The target was an XRE family transcriptional regulator from Massilia.

Target sequence: MSTTTTDRKFVTIDVNNPAYNVGELLDTVMAKLAVKNDAALSRELGVSPTIVSNIRNVKVALSAAMMIRIHDVADMSITTIRSFLIAPPK

Starting antibody Fv, numbered sequentially along the heavy (H:) and light (L:) chains: VH: EVQLVQSGAEVKKPGESLKISCKGSGYNFIISMIGWVRQMPGKGLEWMGIIRPFDSETRYSPSFQGQVTISADKSITTAYLQWSSLKASDTAMYYCARTRYRNGIWYFELWGQGTLVTVSS VL: DIVMTQTPLSSPVTLGQPASISCRSSQSLTDDDGDSYLSWLQQRPGQPPRLLIYEGSKRFSGVPDRFSGSGAGTDFTLKISRVEAEDVGVYYCMQTYTGPWTFGGGTKVEIK

The two are predicted to dock like this:
Amino acid sequence: MSTTTTDRKFVTIDVNNPAYNVGELLDTVMAKLAVKNDAALSRELGVSPTIVSNIRNVKVALSAAMMIRIHDVADMSITTIRSFLIAPPK
Amino acid sequence: EVQLVQSGAEVKKPGESLKISCKGSGYNFIISMIGWVRQMPGKGLEWMGIIRPFDSETRYSPSFQGQVTISADKSITTAYLQWSSLKASDTAMYYCARTRYRNGIWYFELWGQGTLVTVSS
Amino acid sequence: DIVMTQTPLSSPVTLGQPASISCRSSQSLTDDDGDSYLSWLQQRPGQPPRLLIYEGSKRFSGVPDRFSGSGAGTDFTLKISRVEAEDVGVYYCMQTYTGPWTFGGGTKVEIK
């Protein structure tokens, strides 16, 4: 019998989980960067406004590449970024 | 449900220290800022400061800078307001509030029940 | 610091009649995009404040539609179209345009 990823204690991001708060993550990044809206945020992150809109509206999941961009641009640890997206440890 | 629960009422003497608490539950504590607001007896509201729990970035009203310490312990989802030496003029109701930033605008969407602090000889 | 001035200090009102509360700021709270950094809070007797209106005119979730906010620049108004017994309390405006964030002095609404 093979083990599952839950046995390895990796936490997979599930966009359908109530703990998936990507809108609050983006709002927090905007506050930290002192920008007002998604268009301004997209310029700071070096991505199109459509990408930011799709992430906010959960048309796409927040990618690892985007987490790295947020980490670099907003000086936020990957652990902090993930805490908006996954349930706290029990 | 989403709530902020503050520590109970305090009766203290001038010169004593005090640390009151504000515990958030029902939401991810680290993603919201927590503000503190003073209301002196029979008076209006005064903003004291805010803290962002995930990095402890703290901003104080100039009227309270150096007078109180605002802190947070994200491991127990709690924010604190602390005095090293209380004065009789610190007698007031103290509220914590969850602040949100949306579309460039801050607002205080959820308030704790308040902590009454009485400082008298 | 932005000074927030509320009038009247007290507004005794007959049940079912309208109430109007004014808030004036010492400088504009409205940015170049037309967004206003003004909130209205209600504090019922013995209770903590609660958010009624944000961004000058938007009702917060769960707030009855008899509450409305209007205004821009330095002049803002909170209206209660038909005052109910539960509306007794003190109403505060608050600006978050620039730090330090400041409140108006409050307006007491009471039933006469």
């Amino acid at each position: 019998m093979s083990t599952t990823t839950t046995d390895r204690k990796f936490v997979t991001i599930d966009v359908n989980n109530p703990a998936y708060n990507v809108g609050e993550l983006l709002d927090t990044v905007m506050a930290k960067l002192a920008v007002k809206n998604d268009a301004a945020l997209s310029r700071e992150l070096g991505v199109s406004p459509t990408i930011v809109s799709n992430i906010r509206n959960v048309k796409v999941a927040l990618s690892a590449a985007m987490m790295i961009r947020i980490h670099d641009v907003a000086d936020m640890s990957i652990t902090t970024i993930r805490s908006f997206l996954i349930a706290p440890p029990k | 449900e989403v709530q902020l629960v503050q520590s109970g009422a305090e009766v203290k003497k001038p010169g004593e220290s005090l640390k009151i608490s504000c515990k958030g539950s029902g939401y991810n504590f680290i993603i919201s800022m927590i503000g503190w607001v003073r209301q002196m007896p029979g008076k209006g509201l005064e903003w004291m400061g805010i803290i962002r729990p995930f990095d402890s970035e703290t901003r104080y009203s100039p009227s309270f800078q150096g007078q109180v310490t605002i802190s947070a312990d994200k491991s127990i989802t709690t924010a604190y307001l602390q005095w090293s030496s209380l004065k009789a003029s610190d007698t007031a109701m103290y509220y914590c509030a969850r602040t949100r930033y949306r579309n460039g605008i801050w607002y205080f969407e959820l308030w704790g029940q308040g902590t009454l602090v009485t400082v008298s000889s | 610091d932005i000074v927030m001035t509320q009038t009247p200090l007290s507004s005794p009102v007959t049940l079912g009649q309208p109430a109007s509360i004014s808030c004036r700021s010492s400088q504009s709270l409205t940015d170049d995009d037309g967004d206003s950094y003004l909130s209205w809070l209600q504090q019922r007797p013995g209770q903590p404040p609660r958010l009624l209106i944000y961004e000058g005119s938007k009702r917060f979730s769960g707030v009855p539609d008899r509450f409305s906010g209007s205004g821009a620049g330095t002049d803002f108004t909170l209206k209660i179209s038909r005052v109910e017994a539960e509306d007794v309390g003190v109403y505060y405006c608050m600006q978050t345009y620039t730090g330090p964030w400041t409140f108006g002095g409050g307006t007491k609404v009471e039933i006469k």

All structures and binding outcomes described here were computed, not measured.

The first round made L:Y37→W in CDR-L1, and the variant ranked far worse than the starting design. The tyrosine had only grazed target K36, but with tryptophan the antibody could not be placed reliably on the target. Nearby L:D31, L:D33 and L:D35 formed salt bridges to that lysine, so the larger ring may have crowded their arrangement. The starting design remained the parent.

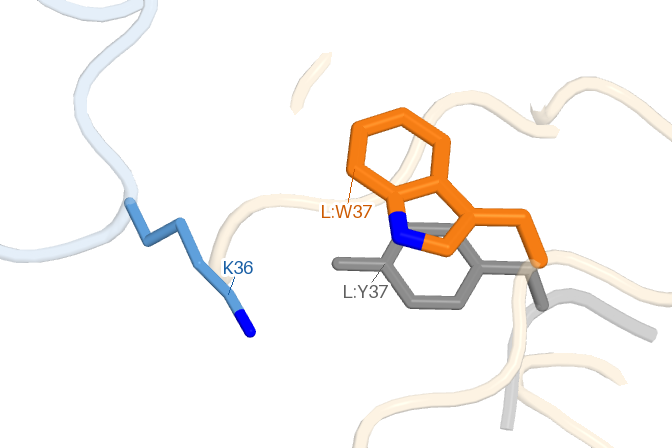
L:Y37→W beside target K36, with the old side chain in gray, the new one in orange and the target in blue. In every panel, a dashed line is a polar contact in that particular model; only those that persist from model to model count as bonds in the text.

H:I31→W, in CDR-H1, was predicted to bind more weakly than the parent. Isoleucine had rested against target E24 and F84, whereas the tryptophan variant had no dependable binding pose. A compact hydrophobic side chain probably fitted this spot better than a broad indole, and isoleucine was kept.

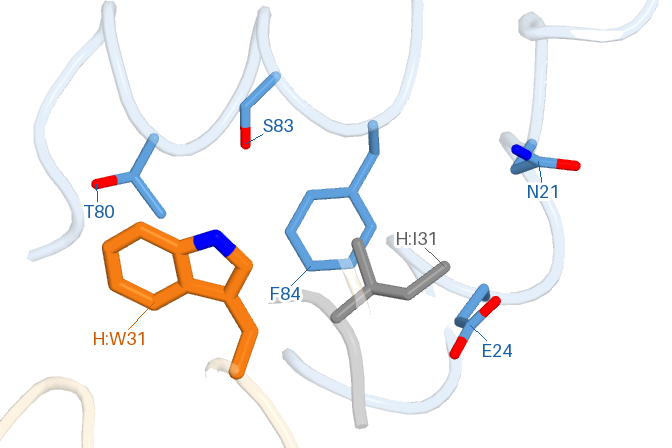
H:I31→W with target N21, E24, T80, S83 and F84.

Round three tried H:R100→Y in CDR-H3, which ranked far worse. The arginine had lain against target E24 and formed a salt bridge with it. Tyrosine has no positive charge to offer a carboxylate, which may be why no convincing complex emerged. The mutation was dropped.

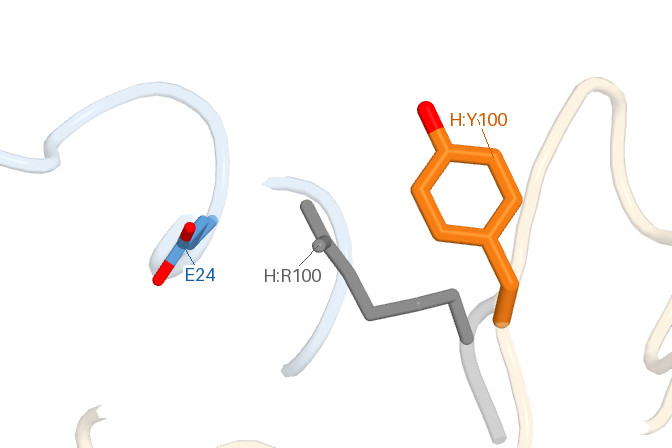
H:R100→Y next to target E24.

With H:M33→Y in CDR-H1, the design was predicted to bind more tightly, and it became the parent. Methionine had made no consistent contact, while tyrosine reached just far enough to brush target T28, A31 and K32. The rigid ring may have filled space along this helix. H:R100 lost its close packing against target E24 in this variant but retained the salt bridge.

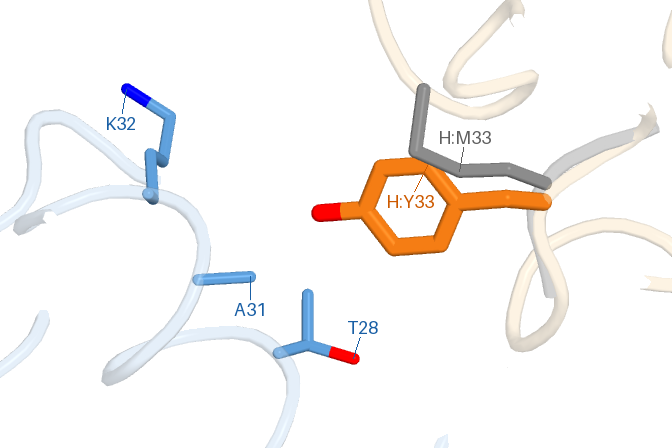
H:M33→Y alongside target T28, A31 and K32.

On that new parent, H:R52→K in CDR-H2 ranked far worse. Arginine had pressed against target K32 despite their like charges, and the lysine variant yielded no trustworthy pose. Since both side chains are positive, the loss probably reflected shape or hydrogen bonding, as a flat guanidinium group can pack in ways that a terminal amine cannot. Arginine stayed.

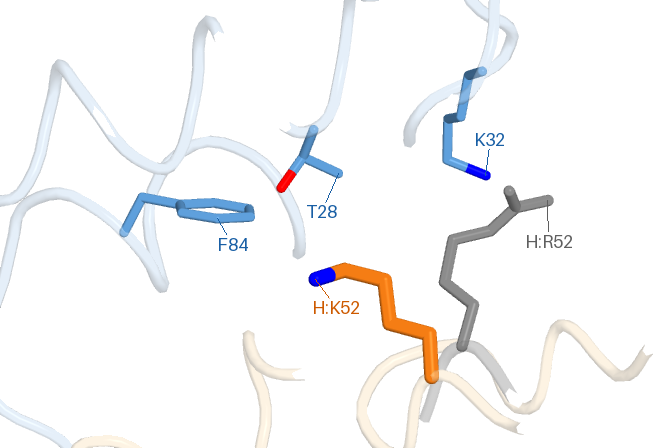
H:R52→K with target T28, K32 and F84.

Round six combined H:I31→E in CDR-H1 with H:R100→L, H:N103→Q and H:G104→R in CDR-H3, and the result was predicted to bind far more weakly. In the parent, H:I31 had sat against target N21, E24 and F84, and H:R100 had paired with E24. H:N103 had skimmed target K36, to which H:G104 made a backbone-to-backbone hydrogen bond. The variant could not be positioned with confidence and was discarded. Adding an acid near E24 while removing its positive partner was a plausible cause, as was losing glycine's backbone freedom, but the effects could not be separated.

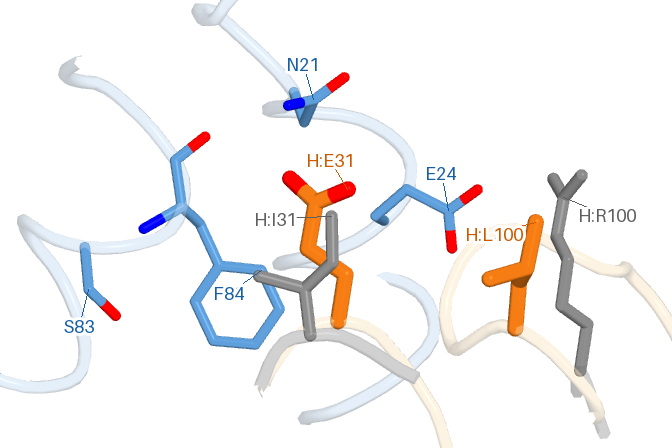
H:I31→E and H:R100→L, laid onto the parent's pose, with target N21, E24, S83 and F84.

H:R102→K in CDR-H3 left the ranking about the same. Both side chains made only glancing contact with target D27, and keeping a long, positive residue there appeared to be enough for a neutral exchange. The parent was unchanged.

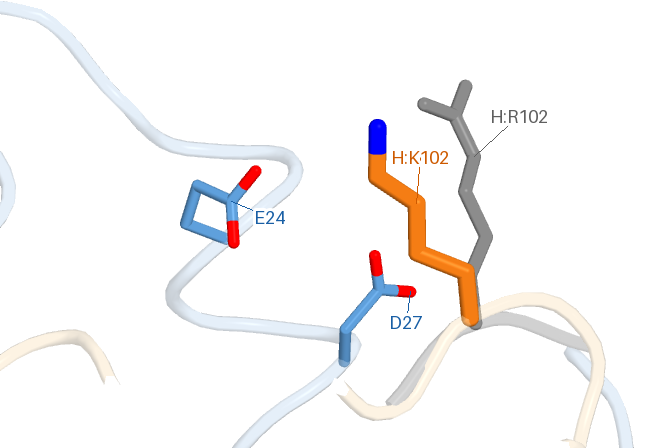
H:R102→K near target E24 and D27.

The eighth round brought together H:I30→E and H:S32→Y in CDR-H1, H:T99→V in CDR-H3 and L:L29→V in CDR-L1. It ranked better, and all four mutations were carried forward. Where H:I30 had only just reached target S83, glutamate formed a hydrogen bond to it. H:S32 had lacked a stable contact, but the longer tyrosine leaned on target E24. Neither valine engaged the target consistently, nor had the residues they replaced. The new CDR-H1 contacts offered a possible explanation, although no mutation was tested alone.

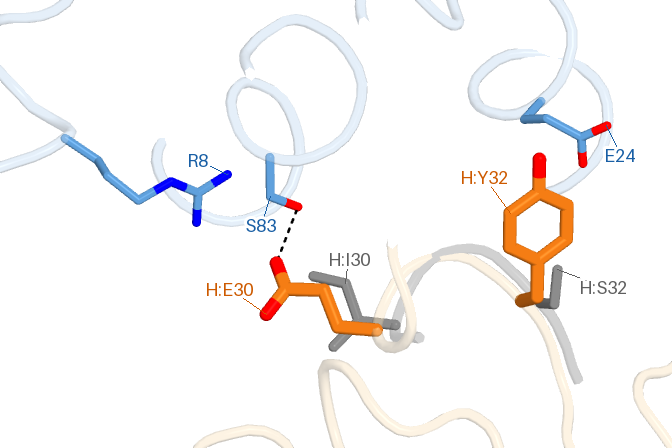
H:I30→E and H:S32→Y with target R8, E24 and S83.

Next came H:Y33→H in CDR-H1, H:E57→D in CDR-H2, H:R102→K in CDR-H3 and L:F60→A in CDR-L2, a set predicted to bind far more weakly than the parent. Histidine lost the tyrosine's light contact with target T28 and A31, and elsewhere H:N28 no longer lay against target P88. H:K102 grazed target D27 as arginine had, while positions H:57 and L:60 had no lasting contact before or after. The lysine had been neutral in round seven, which pointed toward the other mutations, but these modest contact changes did not fully explain so large a drop. None was retained.

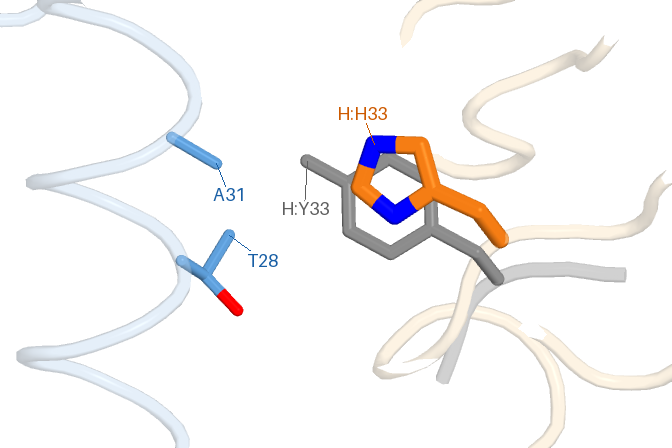
H:Y33→H beside target T28 and A31.

H:Y101→I, in CDR-H3, ranked far worse and was set aside. The tyrosine had covered target M30 and A31 while hydrogen bonding to the backbone of target V35. With isoleucine, no reliable complex was modelled. A short, branched hydrocarbon presumably could not span the distance from helix to loop, and it had no polar group to offer.

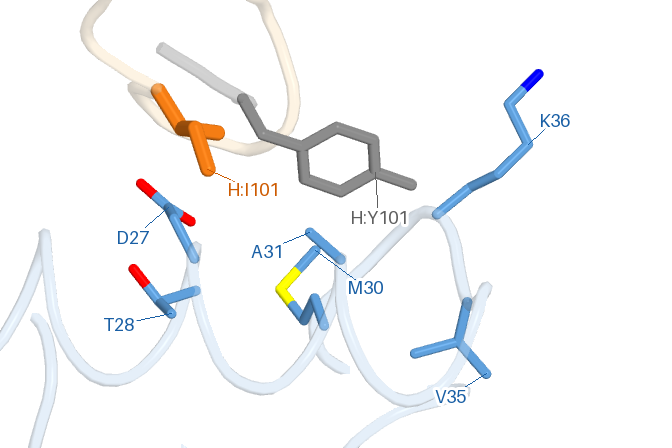
H:Y101→I among target D27, T28, M30, A31, V35 and K36.

In round eleven, H:N103→D in CDR-H3 was predicted to bind more weakly, so asparagine stayed. Either residue touched target K36 only lightly. An added negative charge might have been expected to suit a lysine, but no salt bridge appeared, and the contacts did not explain the loss.

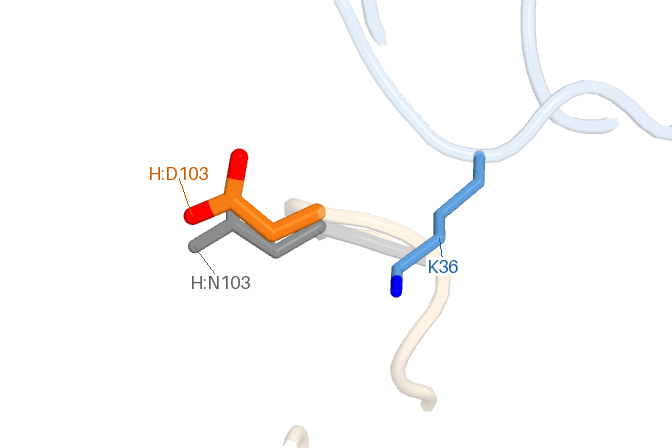
H:N103→D next to target K36.

Round twelve made H:Y101→W in CDR-H3, and this ranked far worse than the parent. There was no credible pose to replace the one in which tyrosine met target M30, A31 and the V35 backbone. Taken with the isoleucine result, this suggested that neither hydrophobicity nor aromaticity was sufficient, and that the site favored tyrosine's particular shape and hydroxyl. Tyrosine was kept.

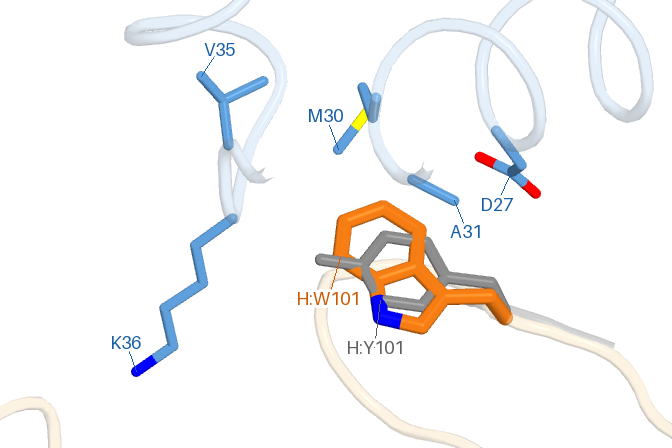
H:Y101→W with target D27, M30, A31, V35 and K36.

A variant carrying H:I31→Y in CDR-H1, H:F54→T in CDR-H2, and H:R100→Y and H:N103→W in CDR-H3 was predicted to bind far more weakly. The parent's H:F54 had nestled against target T28, M76, T80 and F84, a surface that threonine was probably too small to cover. Also at stake were the packing of H:I31 on target N21, E24 and F84, the H:R100 salt bridge to E24, and the marginal contact of H:N103 with target K36. The variant's placement was uncertain, and it was dropped. H:R100→Y alone had been very costly on an earlier parent, so the other mutations could not be judged individually.

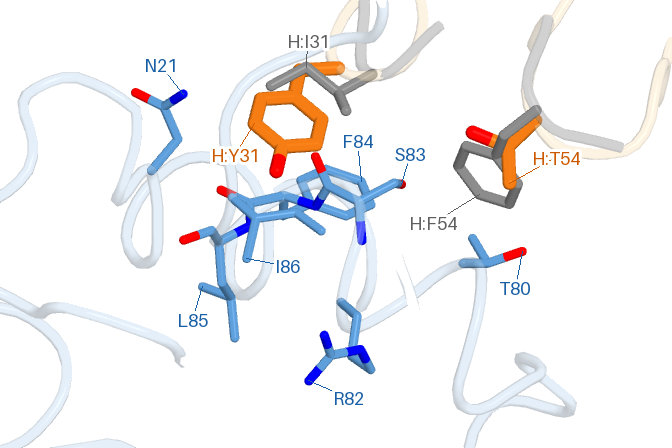
H:I31→Y and H:F54→T, laid onto the parent's pose, with target residues including N21, T80, S83 and F84.

Round fourteen joined H:E30→M in CDR-H1 and H:D55→S in CDR-H2 with H:R102→Q and H:N103→P in CDR-H3, and it ranked far worse. In the parent, H:E30 had hydrogen bonded to target S83 and H:D55 had formed a salt bridge with target K32, while H:R102 and H:N103 had brushed target D27 and K36, respectively. No well-defined complex was obtained for the variant. Lost polar pairings or proline's constraint on the loop could each have contributed, and the parent stood.

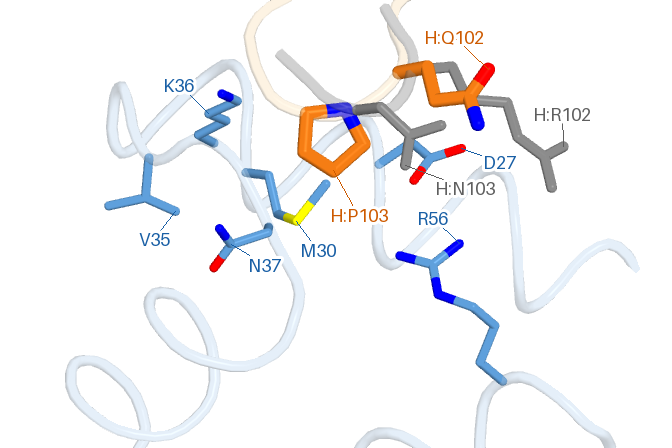
H:N103→P and H:R102→Q, laid onto the parent's pose, with target D27, M30, V35, K36, N37 and R56.

H:P53→V in CDR-H2 was predicted to bind more tightly and was adopted. Neither proline nor valine made persistent contact with the target, so direct contacts did not account for the gain. Releasing proline's backbone restriction may have let the flanking H:R52 and H:F54 settle more comfortably.

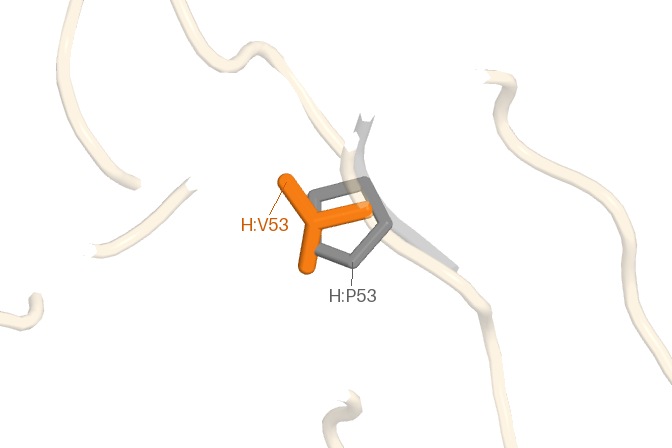
H:P53→V, with no target residue close enough to be drawn.

That variant was the best overall and ranked far better than the start, with a confidently predicted interface. It carried H:I30→E, H:S32→Y, H:M33→Y, H:P53→V, H:T99→V and L:L29→V.

Final design: VH: EVQLVQSGAEVKKPGESLKISCKGSGYNFEIYYIGWVRQMPGKGLEWMGIIRVFDSETRYSPSFQGQVTISADKSITTAYLQWSSLKASDTAMYYCARVRYRNGIWYFELWGQGTLVTVSS VL: DIVMTQTPLSSPVTLGQPASISCRSSQSVTDDDGDSYLSWLQQRPGQPPRLLIYEGSKRFSGVPDRFSGSGAGTDFTLKISRVEAEDVGVYYCMQTYTGPWTFGGGTKVEIK

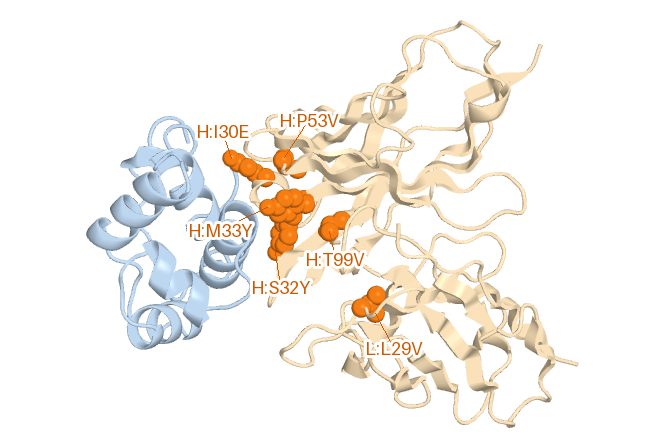
The whole final complex, with the target in pale blue, the binder in pale orange and the side chains that differ from the start as orange spheres.

For this target, the predictions favored matched charges around closely fitted hydrophobic and aromatic side chains. In the final model, target E24 paired with H:R100 and H:R102, and the latter also reached target D27. Target K32 met H:D55 and the arginine at H:52, while target K36 was held by the aspartates at L:31, L:33 and L:35 and the backbone of H:G104. Packing came from a compact hydrophobe at H:31, phenylalanine at H:54, tyrosines at H:32 and H:101, and tryptophan at H:106 against target A31. H:N28 added a hydrogen bond to the backbone of target S83. Several of these roles, including those of the aspartates and H:W106, were never tested by a single mutation.

The predictions favored keeping H:I31, H:R52, H:R100, H:Y101 and L:Y37, and making changes beside the main contacts, where tyrosine at H:33 and valine at H:53 each helped. They weighed against tryptophan at H:31, H:101 or L:37, isoleucine at H:101, lysine at H:52, aspartate at H:103, and giving up the positive charge at H:100.